# Editing an antibody against ferric uptake regulation protein

We began with an antibody Fv seated against helices and loops of ferric uptake regulation protein.

The target: MDQTSLRGAGMKATYPRLKILELFELYPERHLSAADVYRLLMQSRVDIGLATVYRVLGQLSHAGLLARHQFDAQTSVFELAAKGQHDHLVCTACGAVAESSDPAIAEQARRRAARHGFVLDSYSLSLYGRCAQCRNAIKGVFE

The starting design: VH: QVQLQQSGAELMKPGASVKISCKATGYSFTNFTSAWVKQRPGHGLEWIGEISSEVDIINYNEKFKGKATFTADTSSNTAYMQLSSLTSEDSAVYYCARATLNEFVLAYWGQGTTLTVSS VL: DIQMTQTTSSLSASLGDRVTISCRASQDIDDTLNWYQQKPDGTVKLLIYYADNLYSGVPSRFSGSGSGTDYSLTISNLEQEDIATYFCQQMFSSRSTFGGGTKLEIK

Co-folded model of the target and the binder:
Amino acid sequence: MDQTSLRGAGMKATYPRLKILELFELYPERHLSAADVYRLLMQSRVDIGLATVYRVLGQLSHAGLLARHQFDAQTSVFELAAKGQHDHLVCTACGAVAESSDPAIAEQARRRAARHGFVLDSYSLSLYGRCAQCRNAIKGVFE
Amino acid sequence: QVQLQQSGAELMKPGASVKISCKATGYSFTNFTSAWVKQRPGHGLEWIGEISSEVDIINYNEKFKGKATFTADTSSNTAYMQLSSLTSEDSAVYYCARATLNEFVLAYWGQGTTLTVSS
Amino acid sequence: DIQMTQTTSSLSASLGDRVTISCRASQDIDDTLNWYQQKPDGTVKLLIYYADNLYSGVPSRFSGSGSGTDYSLTISNLEQEDIATYFCQQMFSSRSTFGGGTKLEIK
Repeated sequence: MDQTSLRGAGMKATYPRLKILELFELYPERHLSAADVYRLLMQSRVDIGLATVYRVLGQLSHAGLLARHQFDAQTSVFELAAKGQHDHLVCTACGAVAESSDPAIAEQARRRAARHGFVLDSYSLSLYGRCAQCRNAIKGVFE
Repeated sequence: QVQLQQSGAELMKPGASVKISCKATGYSFTNFTSAWVKQRPGHGLEWIGEISSEVDIINYNEKFKGKATFTADTSSNTAYMQLSSLTSEDSAVYYCARATLNEFVLAYWGQGTTLTVSS
Repeated sequence: DIQMTQTTSSLSASLGDRVTISCRASQDIDDTLNWYQQKPDGTVKLLIYYADNLYSGVPSRFSGSGSGTDYSLTISNLEQEDIATYFCQQMFSSRSTFGGGTKLEIK
């Protein structure tokens, strides 16, 4: 558990904050919803209620320790912010999320912002389509 | 605005079962969490449990395990609580409540359903 | 289970008074505490969430404070419509609990 990260963000190190950050460190490749976090805590026999999970995820996201994404209209998912800038490919059929990073896209985003007089602080890019598994399933049906 | 409408009052005999409904109108949520609360005459509020419809999470107060059963129908935006093996101790007003999506707080409450269990 | 104690079960005050209702948790609940108003007709409304956040549409004369195990609801400039029973609730653990309630009457 990393109490130093919490103190560096100006946050008191509470038990729920430490346990939830620990989950993201254990599963750095995943994007976890509040429900996912709650289920993982239950599996570890950590009695932190769903309301506390929502509250803490919001706090950690506001403090910049987690990055929040909303790939569909109703569900936020979270990941460690320290993972760095990357883009997402979201399967519209099964919901699978792949990560991608392209310096050329990042540079073009900075140039676009500069042309409008902005210094770019961040950007978010999500690409929606069909993953290889779902694309192959669709081909099989039509064939 | 979100409104919760509960089913009407029930007069039941000991040993029977009853199912109380709680329908939400206003906004339709594909993922909602409903809580259920008991209040006996002259008493305070007692949390029975909660059901989260999308993720199939159900939490019961231990006192009500075996007594209460929660279900939900997301297509009709309705939550249900069944109470089994009724006794006079089950005579109470029962409330449903729904959590907000972003804060997860019980901001929406039904009007209450009065259950009377008598011989 | 986390016990929520409201030691004052009944409280009487005059119009325009400032009243404070106390709530104590049996353990630290990390500000995961809500306040509810129940009118005499049975209507329940959320007032304050997460210790000190005023819910939308609730009059600003209501406020919440506290941390750890000790929390308070304050009503300033008491009005006739504030006749109600007030309940605290923790949602810190997966098994939520309510306090016993504080009935507020106006002299």

Every structure here was modelled, so read each effect on binding as a prediction rather than a measurement. Numbering runs sequentially along each chain. Antibody residues are labelled heavy or light, and unlabelled residues are the target's.

Heavy CDR2 lay against the target's A35, Y38 and R39, and heavy F104 against L50, A51 and Y54. Light CDR3 followed the loop from D47 to G49 and reached T52, while light D30 and light D31 formed salt bridges with R55.

1. The first candidate combined heavy T to L at position 30, heavy L to Y at position 101, light D to G at position 30 and light T to P at position 32. Heavy T30 had hydrogen-bonded to Q74 and light D30 had held T14 and R55, while the others only grazed the target. The predicted outcome for engagement was a loss. Heavy Y101 bonded to the Q74 backbone, but heavy L30 scarcely reached Q74 and light G30 held nothing. The new bond probably could not repay those losses.

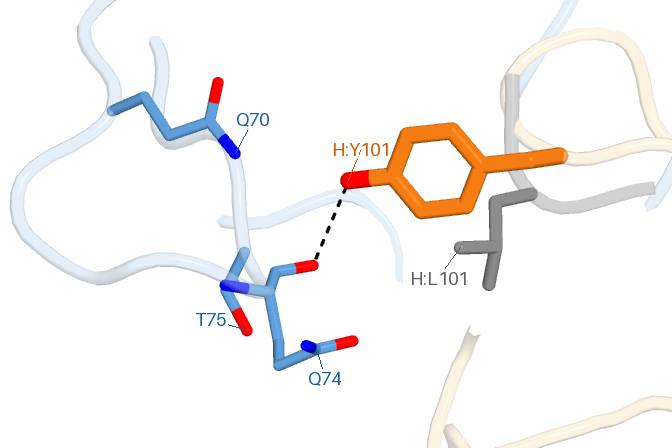
Heavy L to Y at position 101 is shown near Q70, Q74 and T75, with the old side chain gray, the new one orange and target residues blue. Throughout, dashed lines are the polar contacts of just the one model drawn; the text goes by what most predictions agree on, which may be fewer bonds.

2. Next came heavy V to N at position 55, heavy N to K at position 59 and light S to F at position 94. Heavy V55 had touched A35 and R39, heavy N59 had hydrogen-bonded to Y38, and light S94 to D47. This variant of the running best was predicted to be a far weaker binder. Heavy N55 kept the old contacts and light F94 spread across Y38, M42 and the D47 loop, but the side-chain bonds to Y38 and D47 disappeared. Extra bulk seemed a poor substitute for them.

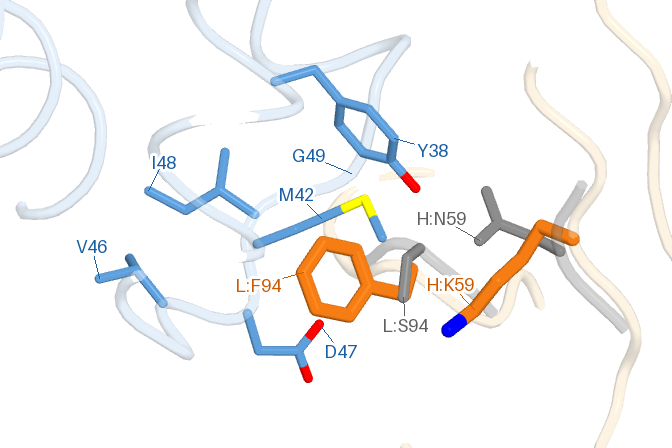
Light S to F at position 94 and heavy N to K at position 59 appear with Y38, M42 and D47.

3. This candidate carried heavy E to N at position 54, heavy F to I at position 104, light D to L at position 30 and light Y to V at position 50. Heavy E54 had brushed T75, heavy F104 had covered L50, A51 and Y54, light D30 had paired with R55, and light Y50 had bonded to the A51 backbone. Predicted affinity fell sharply. Light L30 added P16, but its salt bridge was gone, heavy I104 missed L50, and light V50 had no hydroxyl for A51. These losses may have compounded.

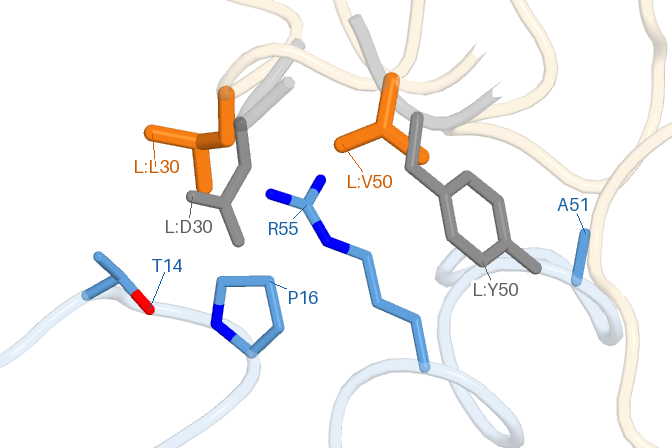
Light D to L at position 30 and light Y to V at position 50 appear with T14, P16, A51 and R55.

4. Then came heavy L to I at position 101 and light T to I at position 32, where the old residues had skimmed Y54, and T52 and R55, respectively. The predicted outcome was essentially no change. Light I32 settled against T52 and R55, while light D30 lost T14 and its backbone bond to R55, so the changes perhaps cancelled.

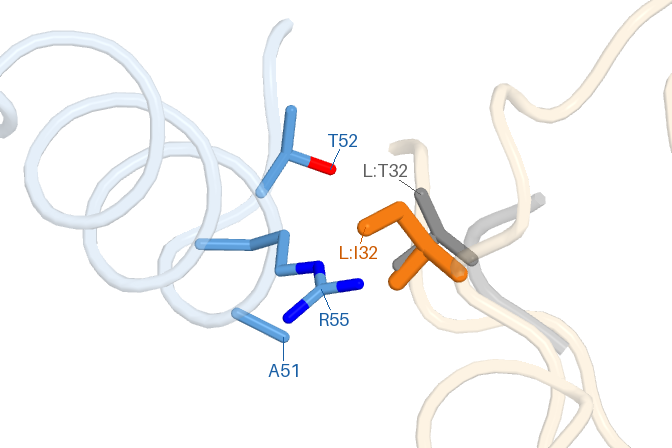
Light T to I at position 32 appears with A51, T52 and R55.

5. Heavy S to G at position 52 accompanied light S to F at position 94. The heavy serine had grazed L50, and the light serine had touched Y38 and bonded to D47. The candidate was a weaker binder in the model. The phenylalanine again kept only the backbone bond to D47, and heavy V55 lost its bond to R39. The carboxylate of D47 plausibly missed its hydroxyl partner.

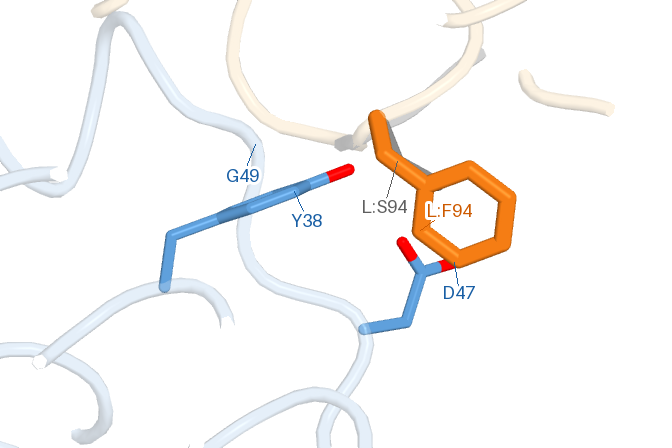
Light S to F at position 94 appears with Y38, D47 and G49.

6. Here the edits were heavy F to G at position 104, light Y to R at position 50 and light S to N at position 94, whose old contacts included L50, A51 and D47, respectively. Computed affinity fell. Light N94 bonded to both Y38 and D47, but heavy G104 left its patch almost bare. Light R50 lost the A51 bond and put a positive charge beside R55, which was probably unwelcome.

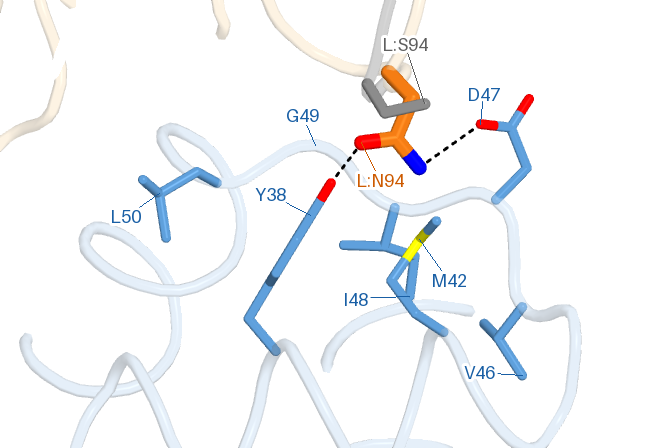
Light S to N at position 94 appears with Y38, M42 and D47.

7. This candidate brought heavy F to Y at position 29, heavy F to P at position 104 and light D to F at position 30. The old residues had, in turn, brushed Q74, covered L50, A51 and Y54, and held T14 and R55. The predicted outcome was an improvement, making it the running best. Light F30 lay across T14, Y15 and P16, heavy P104 kept A51 and Y54, and heavy Y29 made no lasting contact. The ring's coverage and proline's rigidity may have outweighed losing a salt bridge and the bond from light Y50 to A51, though no edit was tested alone.

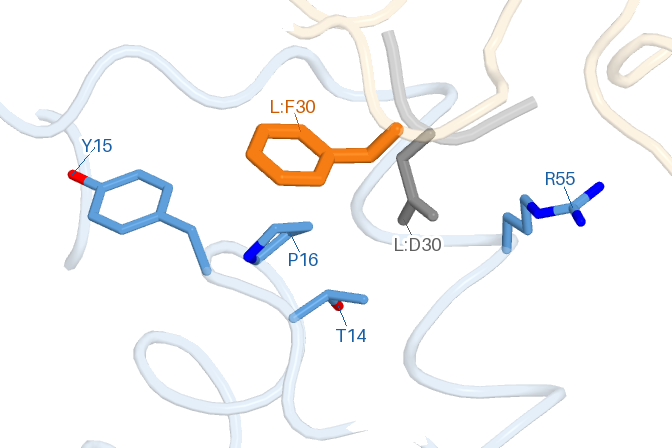
Light D to F at position 30 appears with T14, Y15, P16 and R55.

8. Next were heavy N to S at position 59, heavy P to I at position 104, light S to G at position 93 and light S to N at position 94. The heavy residues had contacted Y38, A51 and Y54, while light S93 had grazed D47 and light S94 had bonded to it. The variant was predicted to bind more weakly. The heavy positions kept their partners, but light N94 bonded to Y38 instead of the D47 side chain. That switch, or greater flexibility in both CDR3 loops, could have been responsible.

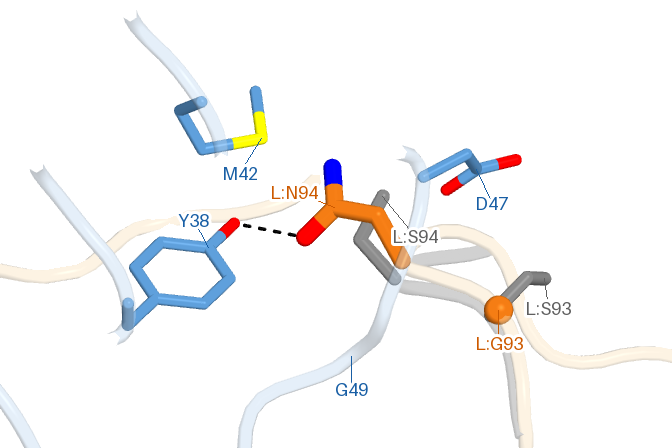
Light S to N at position 94 and light S to G at position 93 appear with Y38, M42, D47 and G49.

9. The heavy chain took L to P at position 101, N to E at position 102 and E to Q at position 103, all previously without stable contacts. The light chain took S to T at position 94, beside Y38 and D47. Predicted affinity rose, and this became the running best. Heavy P101 met Y54, and light T94 reached M42 while keeping its D47 bonds. Threonine's methyl probably added packing without sacrificing the hydroxyl, though the heavy edits may have shared the credit.

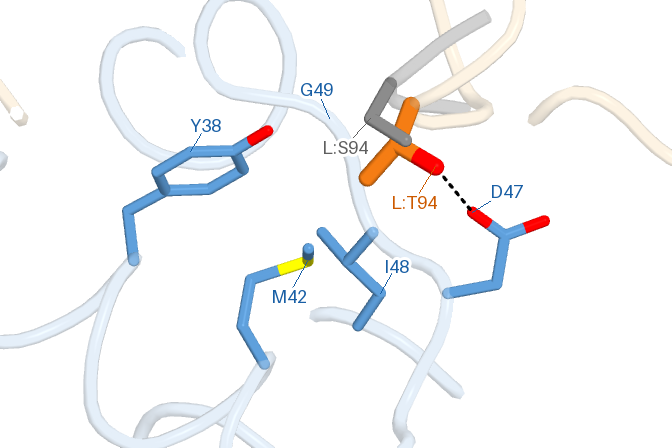
Light S to T at position 94 appears with Y38, M42 and D47.

10. These edits were all light: T to F at position 32, N to L at position 53 and S to I at position 93. The old residues had bonded to T52, brushed R55 and bonded to D47, respectively. Predicted engagement was about unchanged. Light F32 rested against T52 and R55, and light I93 against D47, apparently an even trade of hydrogen bonds for packing.

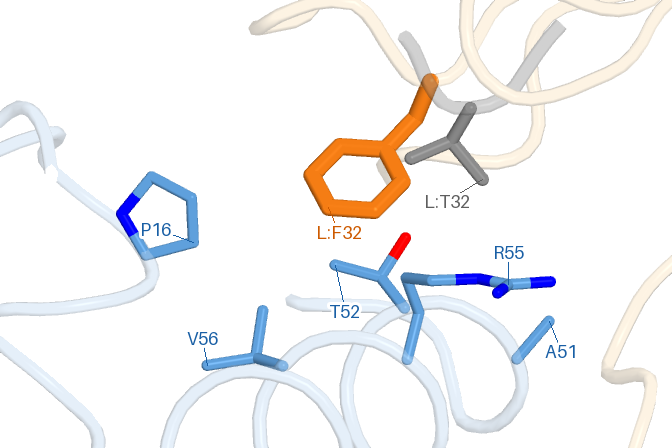
Light T to F at position 32 appears with T52 and R55.

11. Heavy V to A at position 55 came with light T to V at position 32. The valine had touched A35 and Y38, and the threonine had bonded to T52. The variant was a stronger predicted binder and became the running best. Heavy A55 kept its neighbours and added a backbone bond to R39, light V32 nestled against A51 and T52, and light D31 gained a salt bridge with R55. Compact nonpolar side chains perhaps allowed closer seating.

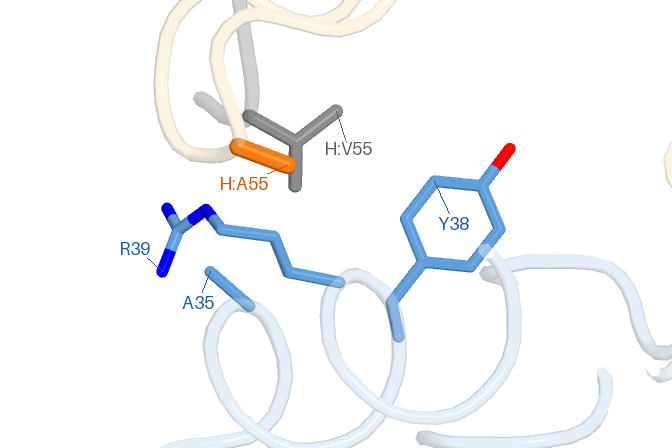
Heavy V to A at position 55 appears with A35, Y38 and R39.

12. Light F to Y at position 30 joined light F to D at position 92. The former ring had covered T14 and P16, the latter Y15, P16, I48 and T52. Modelled affinity fell. Light Y30 kept its contacts, and light D92 still bonded to G49 and T52, but the packing from the ring at light 92 vanished. Leaving that largely nonpolar patch to a charged residue was the likeliest cost.

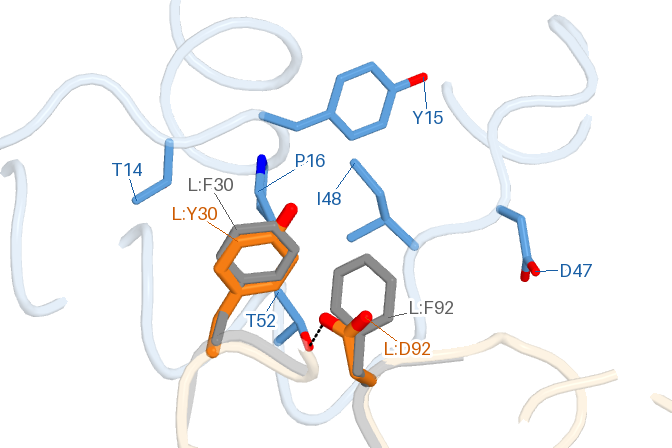
Light F to D at position 92 and light F to Y at position 30 appear with T14, Y15, P16, I48 and T52.

13. This candidate combined heavy Y to F at position 29, heavy A to I at position 55, light V to T at position 32 and light T to S at position 94. Heavy Y29 had no stable partner, heavy A55 had touched A35 and Y38, light V32 A51 and T52, and light T94 M42 and D47. The predicted outcome was a loss. Light T32 made only glancing contact, light S94 missed M42, and heavy I55 exchanged Y38 for L50 as heavy E54 lost its hold. Looser packing probably contributed.

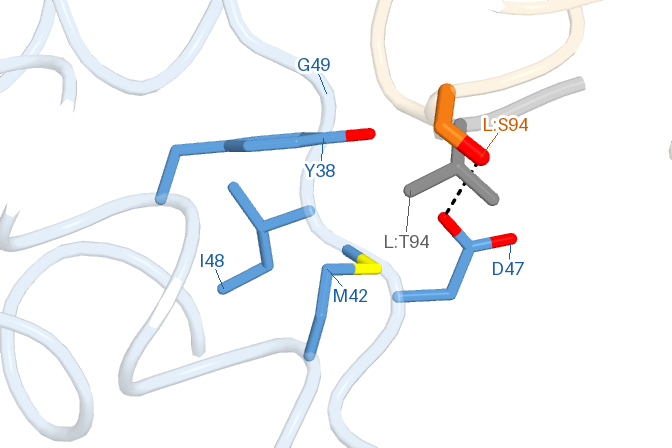
Light T to S at position 94 appears with Y38, M42 and D47.

14. Next came heavy S to D at position 52, heavy N to A at position 59, light F to Y at position 30 and light Y to F at position 50. In order, these had grazed L50, bonded to Y38, covered T14 and P16, and bonded to A51. The variant was expected to bind more weakly. Light Y30 added Y15, but heavy A59 and light F50 could not make the old hydrogen bonds, a plausible cause.

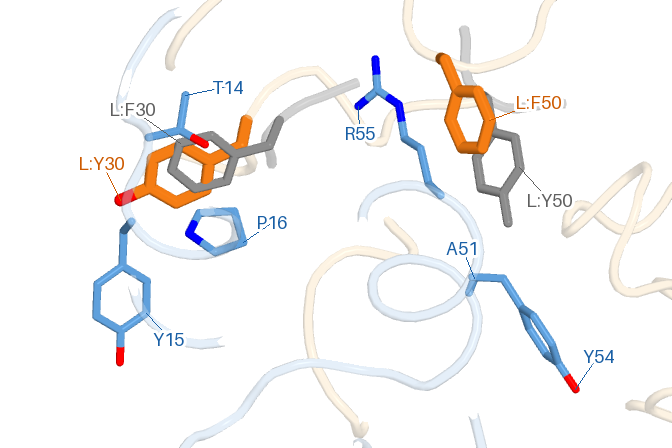
Light F to Y at position 30 and light Y to F at position 50 appear with T14, Y15, P16, A51 and R55.

15. Heavy T to I at position 33 accompanied heavy P to F at position 104. The threonine had skimmed L50, and the proline had covered L50, A51 and Y54. Predicted affinity fell. Heavy I33 leaned on L50, but heavy F104 retained only Y54, suggesting that proline fitted this arrangement better.

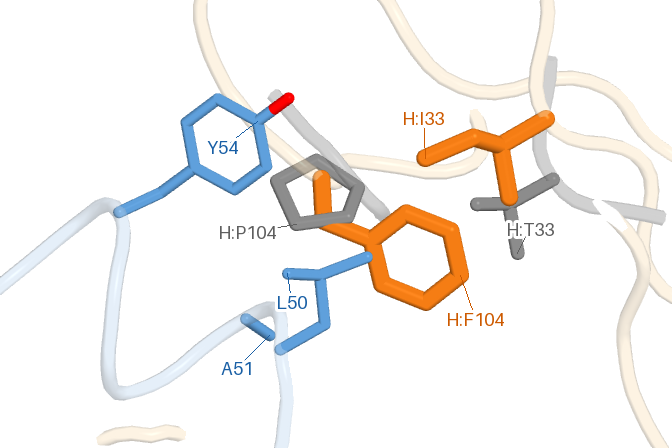
Heavy P to F at position 104 and heavy T to I at position 33 appear with L50, A51 and Y54.

16. These edits were all heavy: Y to F at position 29, S to D at position 34 and A to V at position 55. Only the alanine had held the target, at A35, Y38 and R39. The predicted outcome was no real change. Heavy V55 gained L50 and lost the R39 bond. Valine was evidently tolerated, hinting that light V32 had mattered more in candidate 11.

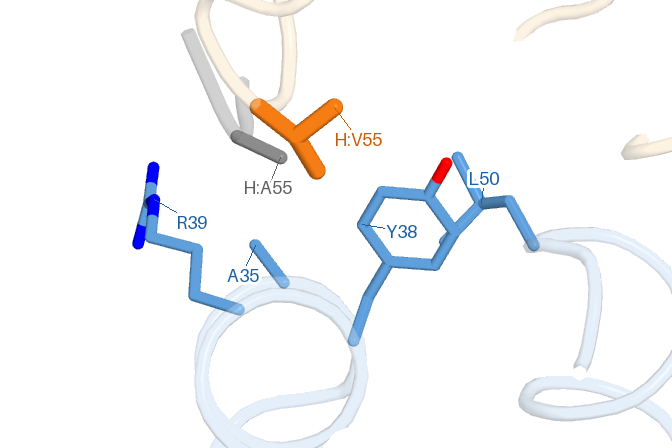
Heavy A to V at position 55 appears with A35, Y38, R39 and L50.

17. Heavy T to V at position 30 and heavy T to E at position 33 came with light Y to V at position 50. The threonines had brushed Q74 and L50, and the tyrosine had held A51 and R55. This was a weaker predicted binder. Heavy E33 put a charge against nonpolar L50, light V50 kept only R55, and heavy N59 lost its Y38 bond. Any of these could have hurt.

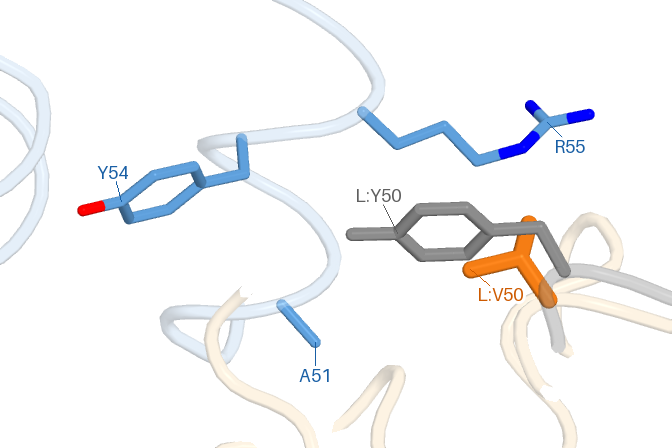
Light Y to V at position 50 appears with A51, Y54 and R55.

The overall best was candidate 11, which also carried the edits of candidates 7 and 9. It was predicted to bind far better than the start, with a confidently modelled interface.

Its sequence: VH: QVQLQQSGAELMKPGASVKISCKATGYSYTNFTSAWVKQRPGHGLEWIGEISSEADIINYNEKFKGKATFTADTSSNTAYMQLSSLTSEDSAVYYCARATPEQPVLAYWGQGTTLTVSS VL: DIQMTQTTSSLSASLGDRVTISCRASQDIFDVLNWYQQKPDGTVKLLIYYADNLYSGVPSRFSGSGSGTDYSLTISNLEQEDIATYFCQQMFSTRSTFGGGTKLEIK

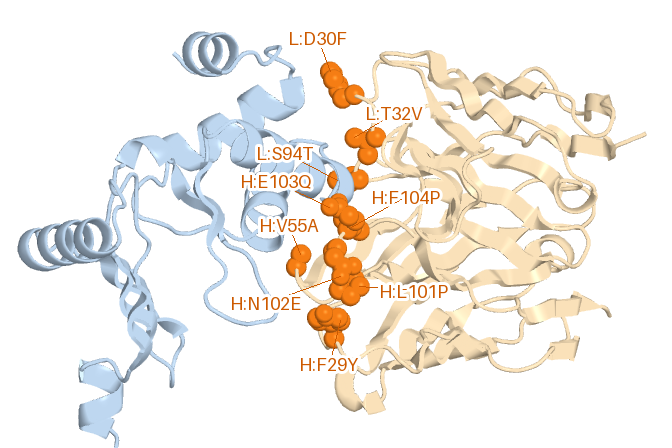
The final complex is shown with the target pale blue, the binder pale orange and side chains that differ from the start as orange spheres.

So what did this target want? With edits always grouped, the lessons remained inferences. The predictions favored aromatic rings at light 30 and light 92 over the patch around P16, and compact nonpolar residues elsewhere: proline at heavy 104 against L50, A51 and Y54, valine at light 32 against A51 and T52, and alanine or valine at heavy 55 against A35 and Y38.

Around that packing, they favored well-placed polar partners: threonine at light 94 for D47, tyrosine at light 50 for the A51 backbone, and asparagine at heavy 59 for Y38. Light D31 paired with R55, and light CDR3 backbone bonds held G49 and T52. The predictions argued against bulk at light 94, charge at light 92, glycine at light 30 or heavy 104, and replacing light Y50 or heavy N59.